The target is a NUMOD4 motif-containing HNH endonuclease from Mycobacteriaceae, possibly a single domain of the protein.

Target sequence: MPNATAQESWRPIPGFEGFYDVSDQGRIRTVSRMVPTNGGQRRVAERIRTLDTNKAGYKIITLSKGGVRSVKSVHPLVLEAFVGPRPPGMEACHWDGDKGNNALSNLRWDTKRANEQDAVRVGARKLFADQAECPQGHERSEANTYRNPNTGAQMCRECSRIASRAWKAKHHPAREP

Starting minibinder sequence: MSEEQMERTAERQAQLGTAAQMKDLRALDEVLGGISEDELMTALAFMMPGRRRMVLRQLEEYADSQ

Modelled complex:
Amino acid sequence: MPNATAQESWRPIPGFEGFYDVSDQGRIRTVSRMVPTNGGQRRVAERIRTLDTNKAGYKIITLSKGGVRSVKSVHPLVLEAFVGPRPPGMEACHWDGDKGNNALSNLRWDTKRANEQDAVRVGARKLFADQAECPQGHERSEANTYRNPNTGAQMCRECSRIASRAWKAKHHPAREP
Amino acid sequence: MSEEQMERTAERQAQLGTAAQMKDLRALDEVLGGISEDELMTALAFMMPGRRRMVLRQLEEYADSQ
């Protein structure tokens, strides 16, 4: 369950600063501002925008700036705002394959090849009980398997050693500077 | 796992994943300070493989920076 210290973060959408923000949970809001009308000005209030879904299943939104309307996919906007501009040769990808889940934690910039390989691996896991190796290339065997009987968690022992080393570095720091 | 444990695990996965993707070792330090070793292992064990690879790389870099 999220707690109060894990509040939703908002950043301006690049190219739309002062007009729209995007959140690390994949929401879009208008920025409060004054806009011209036929007889003067009116205030556009801050509000959370409703998203649409295209035929491919991606969340989209129409943004307006300077009288020009642009249809944008939401997931690249989250990455651009929080991670940075799209690196050459990369696309915005969903870790879990759920195109509607645009939380930053579910998004990455990655190559089309790597994204296709992850999709194949997810499907292959459903067709086979376990893969022969972990994603880092370590053997899956009883001798090389970390297990927690209380949670059912398991992963390769080599990967668990990496995690344990990091945890111990935080909780058992070196004595000397 | 219970529903409460799954929700807590998902929260830890999000914290680790966000910090790792941003390559923010200070954020990783804060997450590690608030998590037990078993919670860390559980979060990693139930991550999708690609995310786990990314997080493990950043955890290794964190450990090397200490």
């Amino acid at each position: 369950m999220p707690n109060a210290t894990a509040q939703e973060s908002w950043r301006p959408i690049p190219g739309f600063e002062g007009f729209y923000d995007v959140s690390d949970q994949g929401r879009i809001r208008t920025v409060s501002r004054m806009v011209p009308t036929n007889g003067g000005q009116r205030r556009v209030a801050e509000r959370i925008r409703t998203l649409d879904t295209n035929k491919a299943g991606y969340k989209i939104i129409t943004l307006s700036k300077g009288g020009v309307r642009s249809v944008k996919s939401v997931h690249p906007l989250v990455l651009e705002a929080f991670v940075g501009p799209r690196p050459p040769g990369m696309e915005a990808c969903h870790w879990d394959g759920d195109k509607g889940n645009n939380a930053l934690s579910n998004l990455r910039w990655d190559t089309k090849r790597a994204n296709e390989q992850d999709a194949v691996r997810v499907g292959a896991r459903k067709l086979f009980a376990d893969q022969a190796e972990c994603p880092q290339g370590h053997e899956r065997s009883e001798a090389n398997t970390y297990r927690n009987p209380n949670t059912g968690a398991q992963m390769c022992r080599e990967c668990s050693r990496i995690a344990s080393r990091a945890w111990k570095a935080k909780h058992h720091p070196a004595r000397e500077p | 796992m219970s529903e409460e444990q799954m929700e807590r695990t998902a929260e830890r996965q999000a914290q680790l994943g966000t910090a790792a993707q941003m390559k923010d070792l200070r954020a990783l330090d804060e997450v590690l300070g608030g998590i037990s070793e078993d919670e860390l292992m559980t979060a990693l064990a139930f991550m999708m493989p690609g995310r786990r690879r990314m997080v493990l790389r950043q955890l290794e870099e964190y450990a090397d920076s200490q």

Every structure and outcome here is computed, and none comes from a binding measurement.

## Candidate 1: A14L/L32R

The binder with A14L/L32R is predicted to fall far short of its parent, the best design so far, which here is the starting sequence. In the parent, binder A14 in helix 1 only grazes target S105. Binder L32 in helix 2 lies against target A166 and K170, and its backbone hydrogen-bonds to H171.

The candidate has no reliable pose, so its contacts cannot be read. Arginine would put a positive charge beside the target's lysine and give up a compact nonpolar contact. That is a plausible cause, though this pair cannot separate the two replacements. Neither is kept.

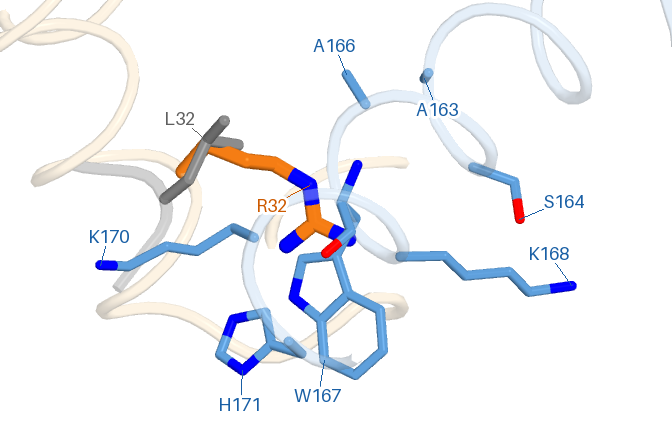
L32R laid onto the parent's pose near target A166, W167, K170 and H171, with the old side chain gray, the new one orange and target residues blue. These views use one predicted model apiece and draw its polar contacts as dashes; some don't hold up in repeat predictions, and the text doesn't count them.

## Candidate 2: L40E/A63F

Honestly, the L40E/A63F mutant looks like a long step backward in predicted binding. Binder L40 in helix 3 rests on target A163 and W167, while binder A63 in helix 4 sits against target R165 and A166.

No dependable complex emerges. Glutamate would press a charge onto a nonpolar surface, at a cost in lost hydration, and phenylalanine may be too large for the space alanine fills. Either could explain the loss, and the parent stays.

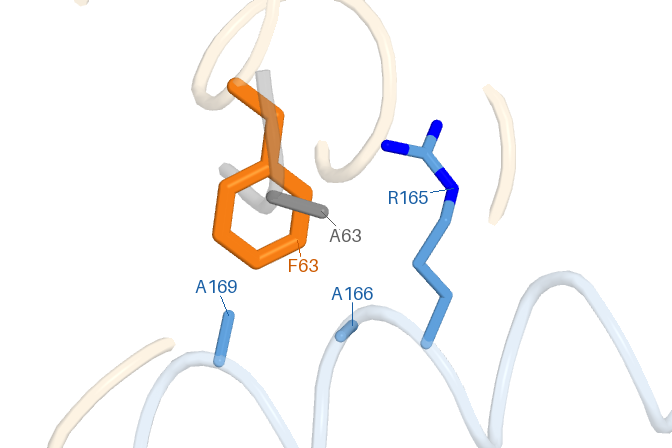
A63F laid onto the parent's pose, beside target R165, A166 and A169.

## Candidate 3: P49V/G50S

For this binder, P49V/G50S is predicted to hinder binding severely. Both positions lie at the start of binder helix 4, where P49 contacts target P135 and G50 brushes target W95 and D118.

The candidate's placement is too uncertain to interpret. Proline restricts the backbone and often suits a helix's first turn, while glycine fits where there is little room. Replacing both may disturb how this helix begins and meets the target, so the pair is dropped.

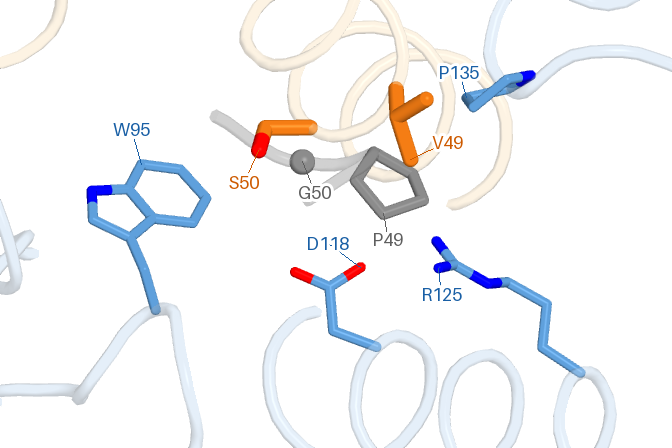
P49V/G50S laid onto the parent's pose, with target W95, D118, R125 and P135.

## Candidate 4: E11Y/A14L

With E11Y/A14L, the prediction is essentially no change from the parent. In binder helix 1, E11 only skims target M1 and A14 only skims target S105. Neither the tyrosine nor the leucine finds a lasting contact, so the added bulk appears to buy nothing, and the parent is retained.

This also informs candidate 1. Since A14L is tolerated here, L32R is the likelier source of that loss.

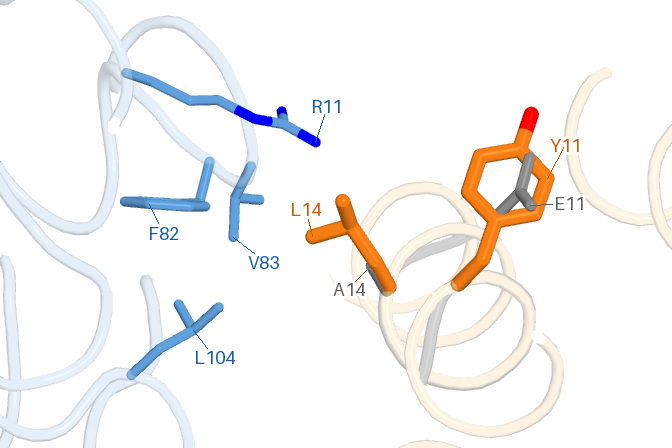
E11Y/A14L with the old binder laid onto the new pose, near target R11, F82, V83 and L104.

## Candidate 5: E7D/P49A

The binder with E7D/P49A is expected to underperform the parent by a wide margin. Binder E7 in helix 1 has no persistent contact with the target, whereas P49 rests against target P135. The candidate yields no trustworthy pose and is set aside.

Two different substitutes for P49 have now accompanied a large loss, which suggests that the proline matters for its shape or its backbone constraint. Neither was tested alone, however, and aspartate, a poorer helix former than glutamate, could also unsettle helix 1.

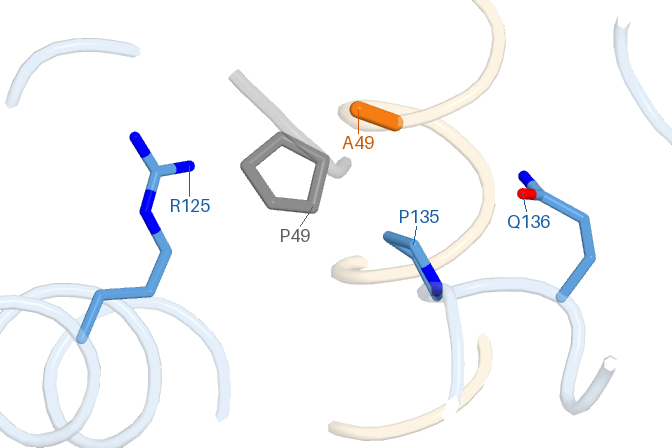
P49A laid onto the parent's pose, near target R125, P135 and Q136.

## Candidate 6: M6R/A63G

Honestly, the M6R/A63G mutant looks like an improvement in the prediction. Binder position 6, in helix 1, makes no regular target contact as either methionine or arginine. At binder position 63, alanine's packing against target R165 and A166 gives way to a hydrogen bond from the glycine backbone to R165.

Removing the methyl group may let the end of helix 4 settle differently. Arginine might instead act indirectly, through the binder's own helix or its overall charge, so the credit cannot be assigned. Both replacements enter the new parent.

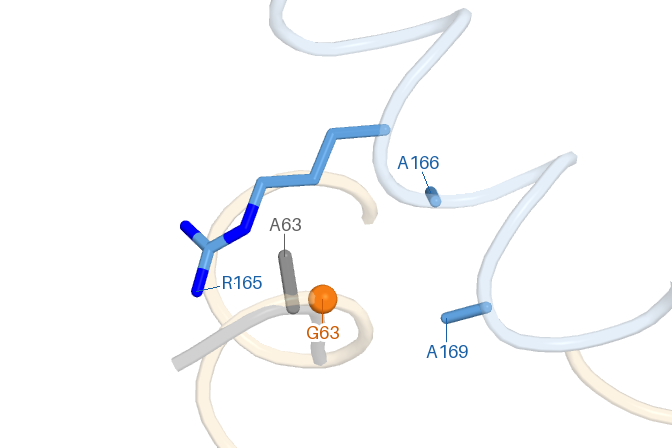
A63G beside target R165, A166 and A169.

## Candidate 7: D29S/G63A

For this binder, D29S/G63A is computed to be about neutral for binding. Binder D29 in helix 2 packs against target K170 and forms a salt bridge with it, and serine replaces these with a hydrogen bond. Restoring alanine at binder position 63 trades the backbone bond to target R165 for the earlier packing on R165 and A166.

Unless the two effects cancel, neither the salt bridge nor the glycine is essential. That is a reason to be cautious about attributing candidate 6's gain to glycine alone. The parent keeps D29 and G63.

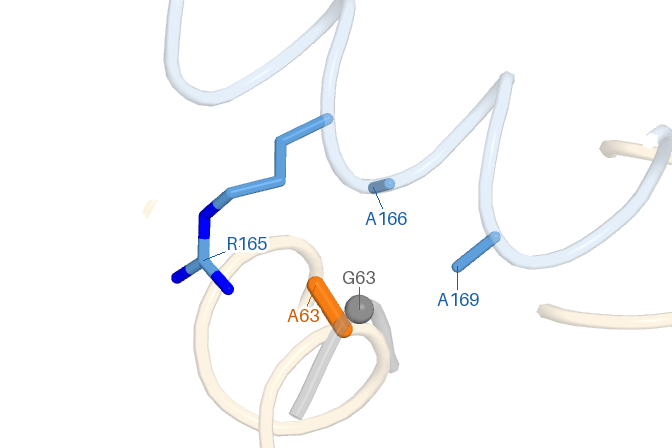
G63A next to target R165, A166 and A169.

## Candidate 8: D24Q/E60D

D24Q/E60D registers as a large predicted regression from the parent. Binder D24 lies in a loop without steady contact to the target, and binder E60 in helix 4 leans on target I162.

The candidate cannot be placed with confidence. Aspartate keeps glutamate's charge but has a shorter carbon stem, so it may no longer reach I162. Losing D24 could also alter the loop between helices 1 and 2. The contacts alone do not explain so large a loss, and both replacements are discarded.

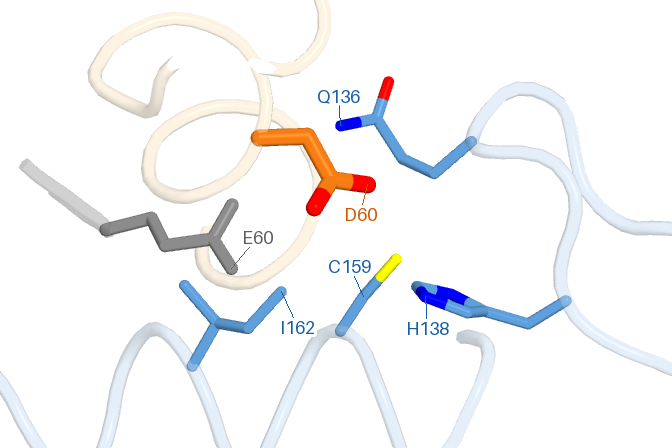
E60D laid onto the parent's pose, with target Q136, H138, C159 and I162.

## Candidate 9: T18M/E37A

The binder with T18M/E37A is predicted to underperform the parent. In binder helix 1, methionine at position 18 packs against target L104, which threonine only grazed. In binder helix 3, alanine at position 37 still touches target W167 but loses glutamate's hydrogen bond to S164. Nearby, binder M41 loses contact with target Y146.

A reasonable reading is that the thinner contact along helix 3 outweighs anything gained at L104. A new hydrophobic contact does not guarantee a better design, and this candidate is not kept.

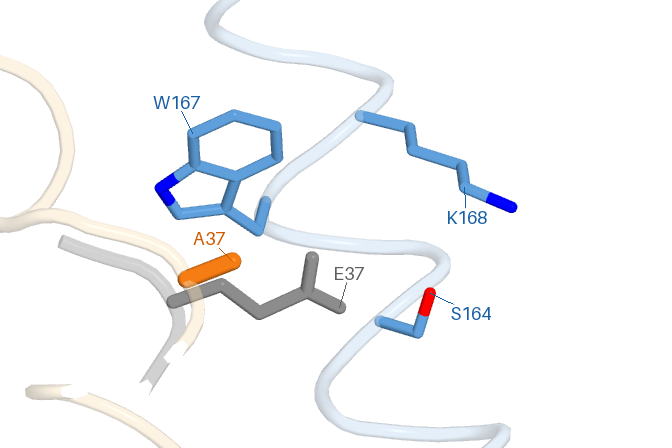
E37A beside target S164, W167 and K168.

## Candidate 10: Q21E/E37Y

Honestly, the modelled Q21E/E37Y mutant looks like a step backward. Binder Q21 in helix 1 touches target V83 and hydrogen-bonds to the backbone of L107. Binder E37 bonds to target S164 and lies against W167.

The candidate has no well-defined pose. Glutamate is nearly the same shape as glutamine, but it cannot donate a hydrogen bond and brings a charge close to V83. Tyrosine could in principle pack against W167, but its effect cannot be separated from that of Q21E. The parent stands.

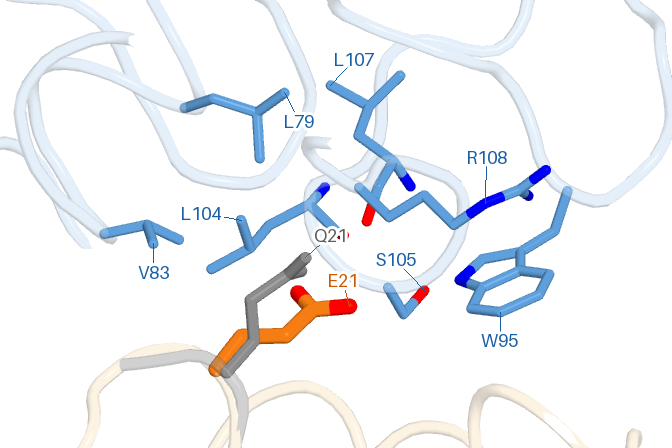
Q21E laid onto the parent's pose, near target V83, L107 and R108.

## Candidate 11: F46H/R52Y

For this binder, F46H/R52Y is predicted to help binding greatly. Binder R52 in helix 4 has no stable target contact, but tyrosine there packs against target P135, Q136 and C159. In binder helix 3, F46 rests on target A153, which histidine only just reaches.

The surrounding interface shifts too. Binder D38 gains a hydrogen bond to target N150, P49 meets target F128, and R53 meets target P135. Binder M41 and A45 lose their contacts with target Y146 and A153, respectively.

Tyrosine is the more evident contributor, since a flat aromatic ring suits a surface of proline and cysteine. Histidine may still help helix 3 reposition, and neither replacement is tested alone. Both are carried forward.

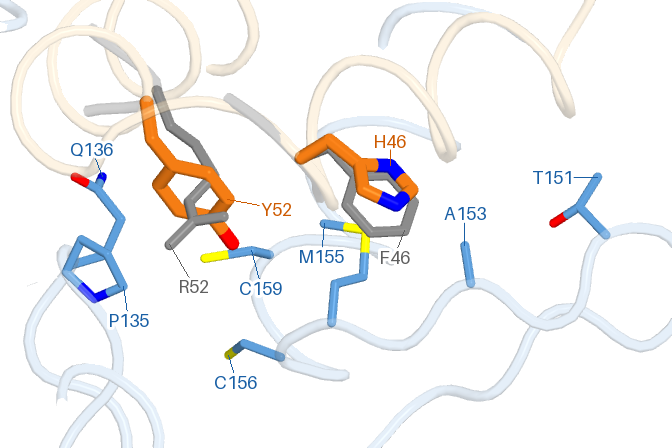
F46H/R52Y with target P135, Q136, A153, M155 and C159.

## Candidate 12: M22L/L32I

With M22L/L32I, computed binding is about level with the parent's. Leucine at binder position 22, in helix 1, reaches target V83, where methionine made no lasting contact. Isoleucine at binder position 32 keeps the packing on target K170 and the backbone bond to H171, while trading A166 for W167. Binder M41 also regains target Y146.

These changes bring no clear advantage, so the parent remains. Together with candidate 1, they suggest that position 32 accepts another aliphatic side chain more readily than a positive charge.

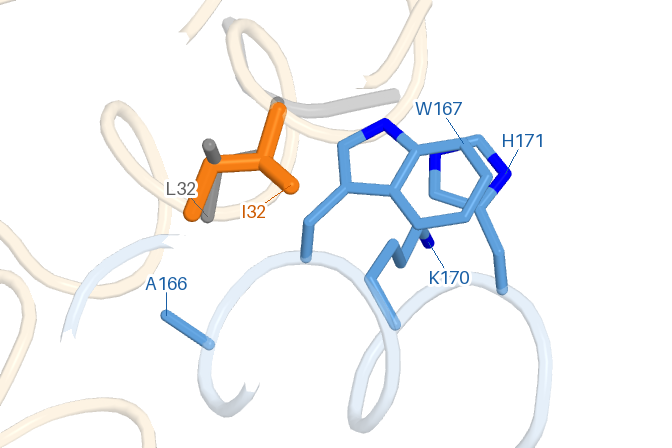
L32I among target A166, W167, K170 and H171.

## Candidate 13: D38L/L40M

The binder with D38L/L40M is predicted to do far worse than the parent. Both positions are in binder helix 3, where D38 hydrogen-bonds to target N148 and N150, and L40 lies against target A163 and W167.

No convincing pose results. Leucine's side chain cannot hydrogen-bond to the asparagines, which makes D38L a natural suspect. Methionine looks milder, but both candidates that alter L40 fare very poorly, so leucine's shape may matter there too. The pair is rejected.

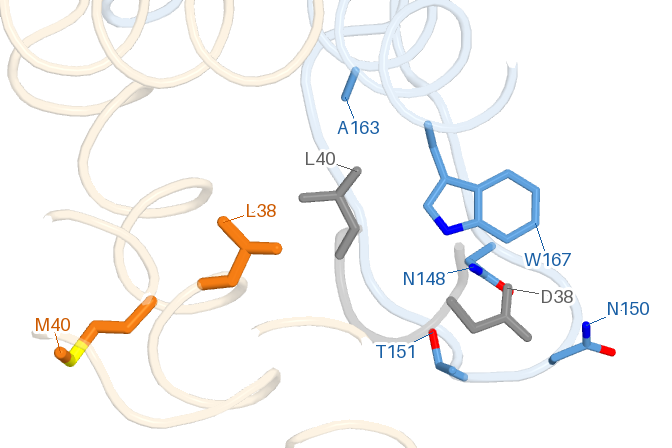
D38L/L40M laid onto the parent's pose, with target N148, N150, T151, A163 and W167.

## Candidate 14: E37W/L44F

Honestly, the E37W/L44F mutant looks like a gain in predicted binding. Tryptophan at binder position 37 gives up glutamate's hydrogen bond to target S164 and forms one to Y146, while packing across Y146, A163, S164 and W167. Phenylalanine at binder position 44 rests on target M155, as leucine did.

Binder M41 recovers target Y146 but leaves S160 and A163. Binder L40 also leaves A163, and M48 gains target W95.

The indole ring seems to take over surface that its neighbours covered, while also supplying a polar contact. Since tyrosine at 37 appeared in a poorer candidate, aromatic character alone may not suffice, and F44 may share the credit. Both replacements join the parent.

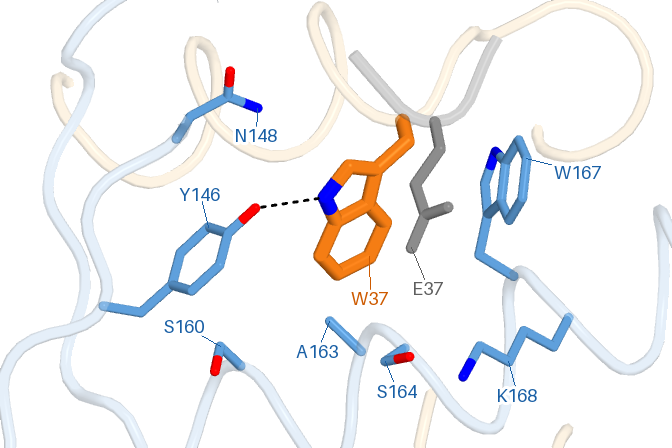
E37W with target Y146, A163, S164 and W167.

## Candidate 15: T18F/G63D

For this binder, T18F/G63D is expected to hinder binding badly. In the current parent, binder T18 lightly touches target L104 and S105, and binder G63 only skims target R165 and A166.

The candidate lacks a reliable pose. Aspartate might seem a good partner for R165, but so far only glycine and alanine have been tolerated at 63, which suggests limited room. Phenylalanine could likewise crowd position 18, where methionine also accompanied a loss. Neither replacement is kept.

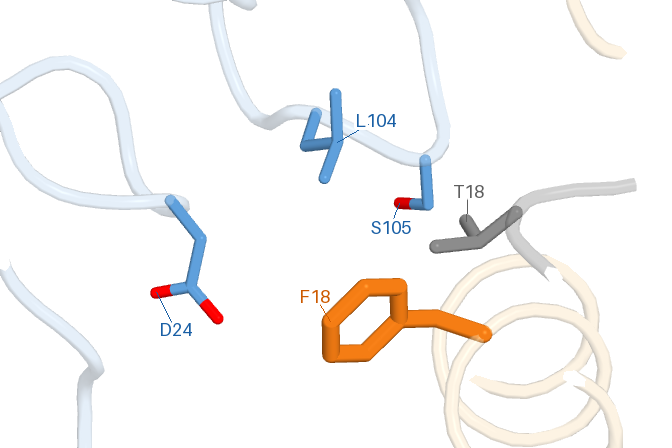
T18F laid onto the parent's pose, near target D24, L104 and S105.

## The final design

The best design overall is candidate 14, which carries M6R/E37W/L44F/F46H/R52Y/A63G. It is predicted to bind far better than the starting design, and its modelled interface is confident.

Final sequence: MSEEQRERTAERQAQLGTAAQMKDLRALDEVLGGISWDELMTAFAHMMPGRYRMVLRQLEEYGDSQ

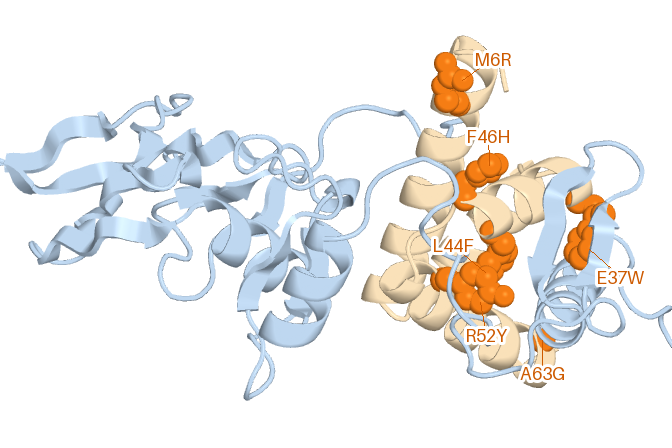
The whole final complex, with the target pale blue, the binder pale orange and the side chains that differ from the start as orange spheres.

## What this target wants from a binder

The predictions favor broad nonpolar coverage of the target helix running from C159 to H171. Binder L32, W37, L40, L56, L59 and Y62 provide it, while M41 and F44 cover neighbouring target M155. Aromatic side chains feature in the gains on either side: binder W37 between target Y146 and W167, and binder Y52 against target P135, Q136, M155 and C159. At a separate patch, binder M48, R51 and M54 lie against target W95.

The favored polar contacts come from binder Q21, bonded to the backbone of target L107, and binder D38, bonded to target N148 and N150. Binder D29 and D64 pair with target K170 and R165, although serine appears adequate at 29. The predictions also favor keeping the binder's P49, G50 and E60, with glycine or alanine at 63.

They argue against arginine at binder position 32, replacing L40, removing the hydrogen-bonding groups at 21 or 38, and adding bulk at 18 or 63. Larger side chains at 11 and 14 show no benefit. Because every candidate changes a pair of residues, these preferences for single positions remain inferences.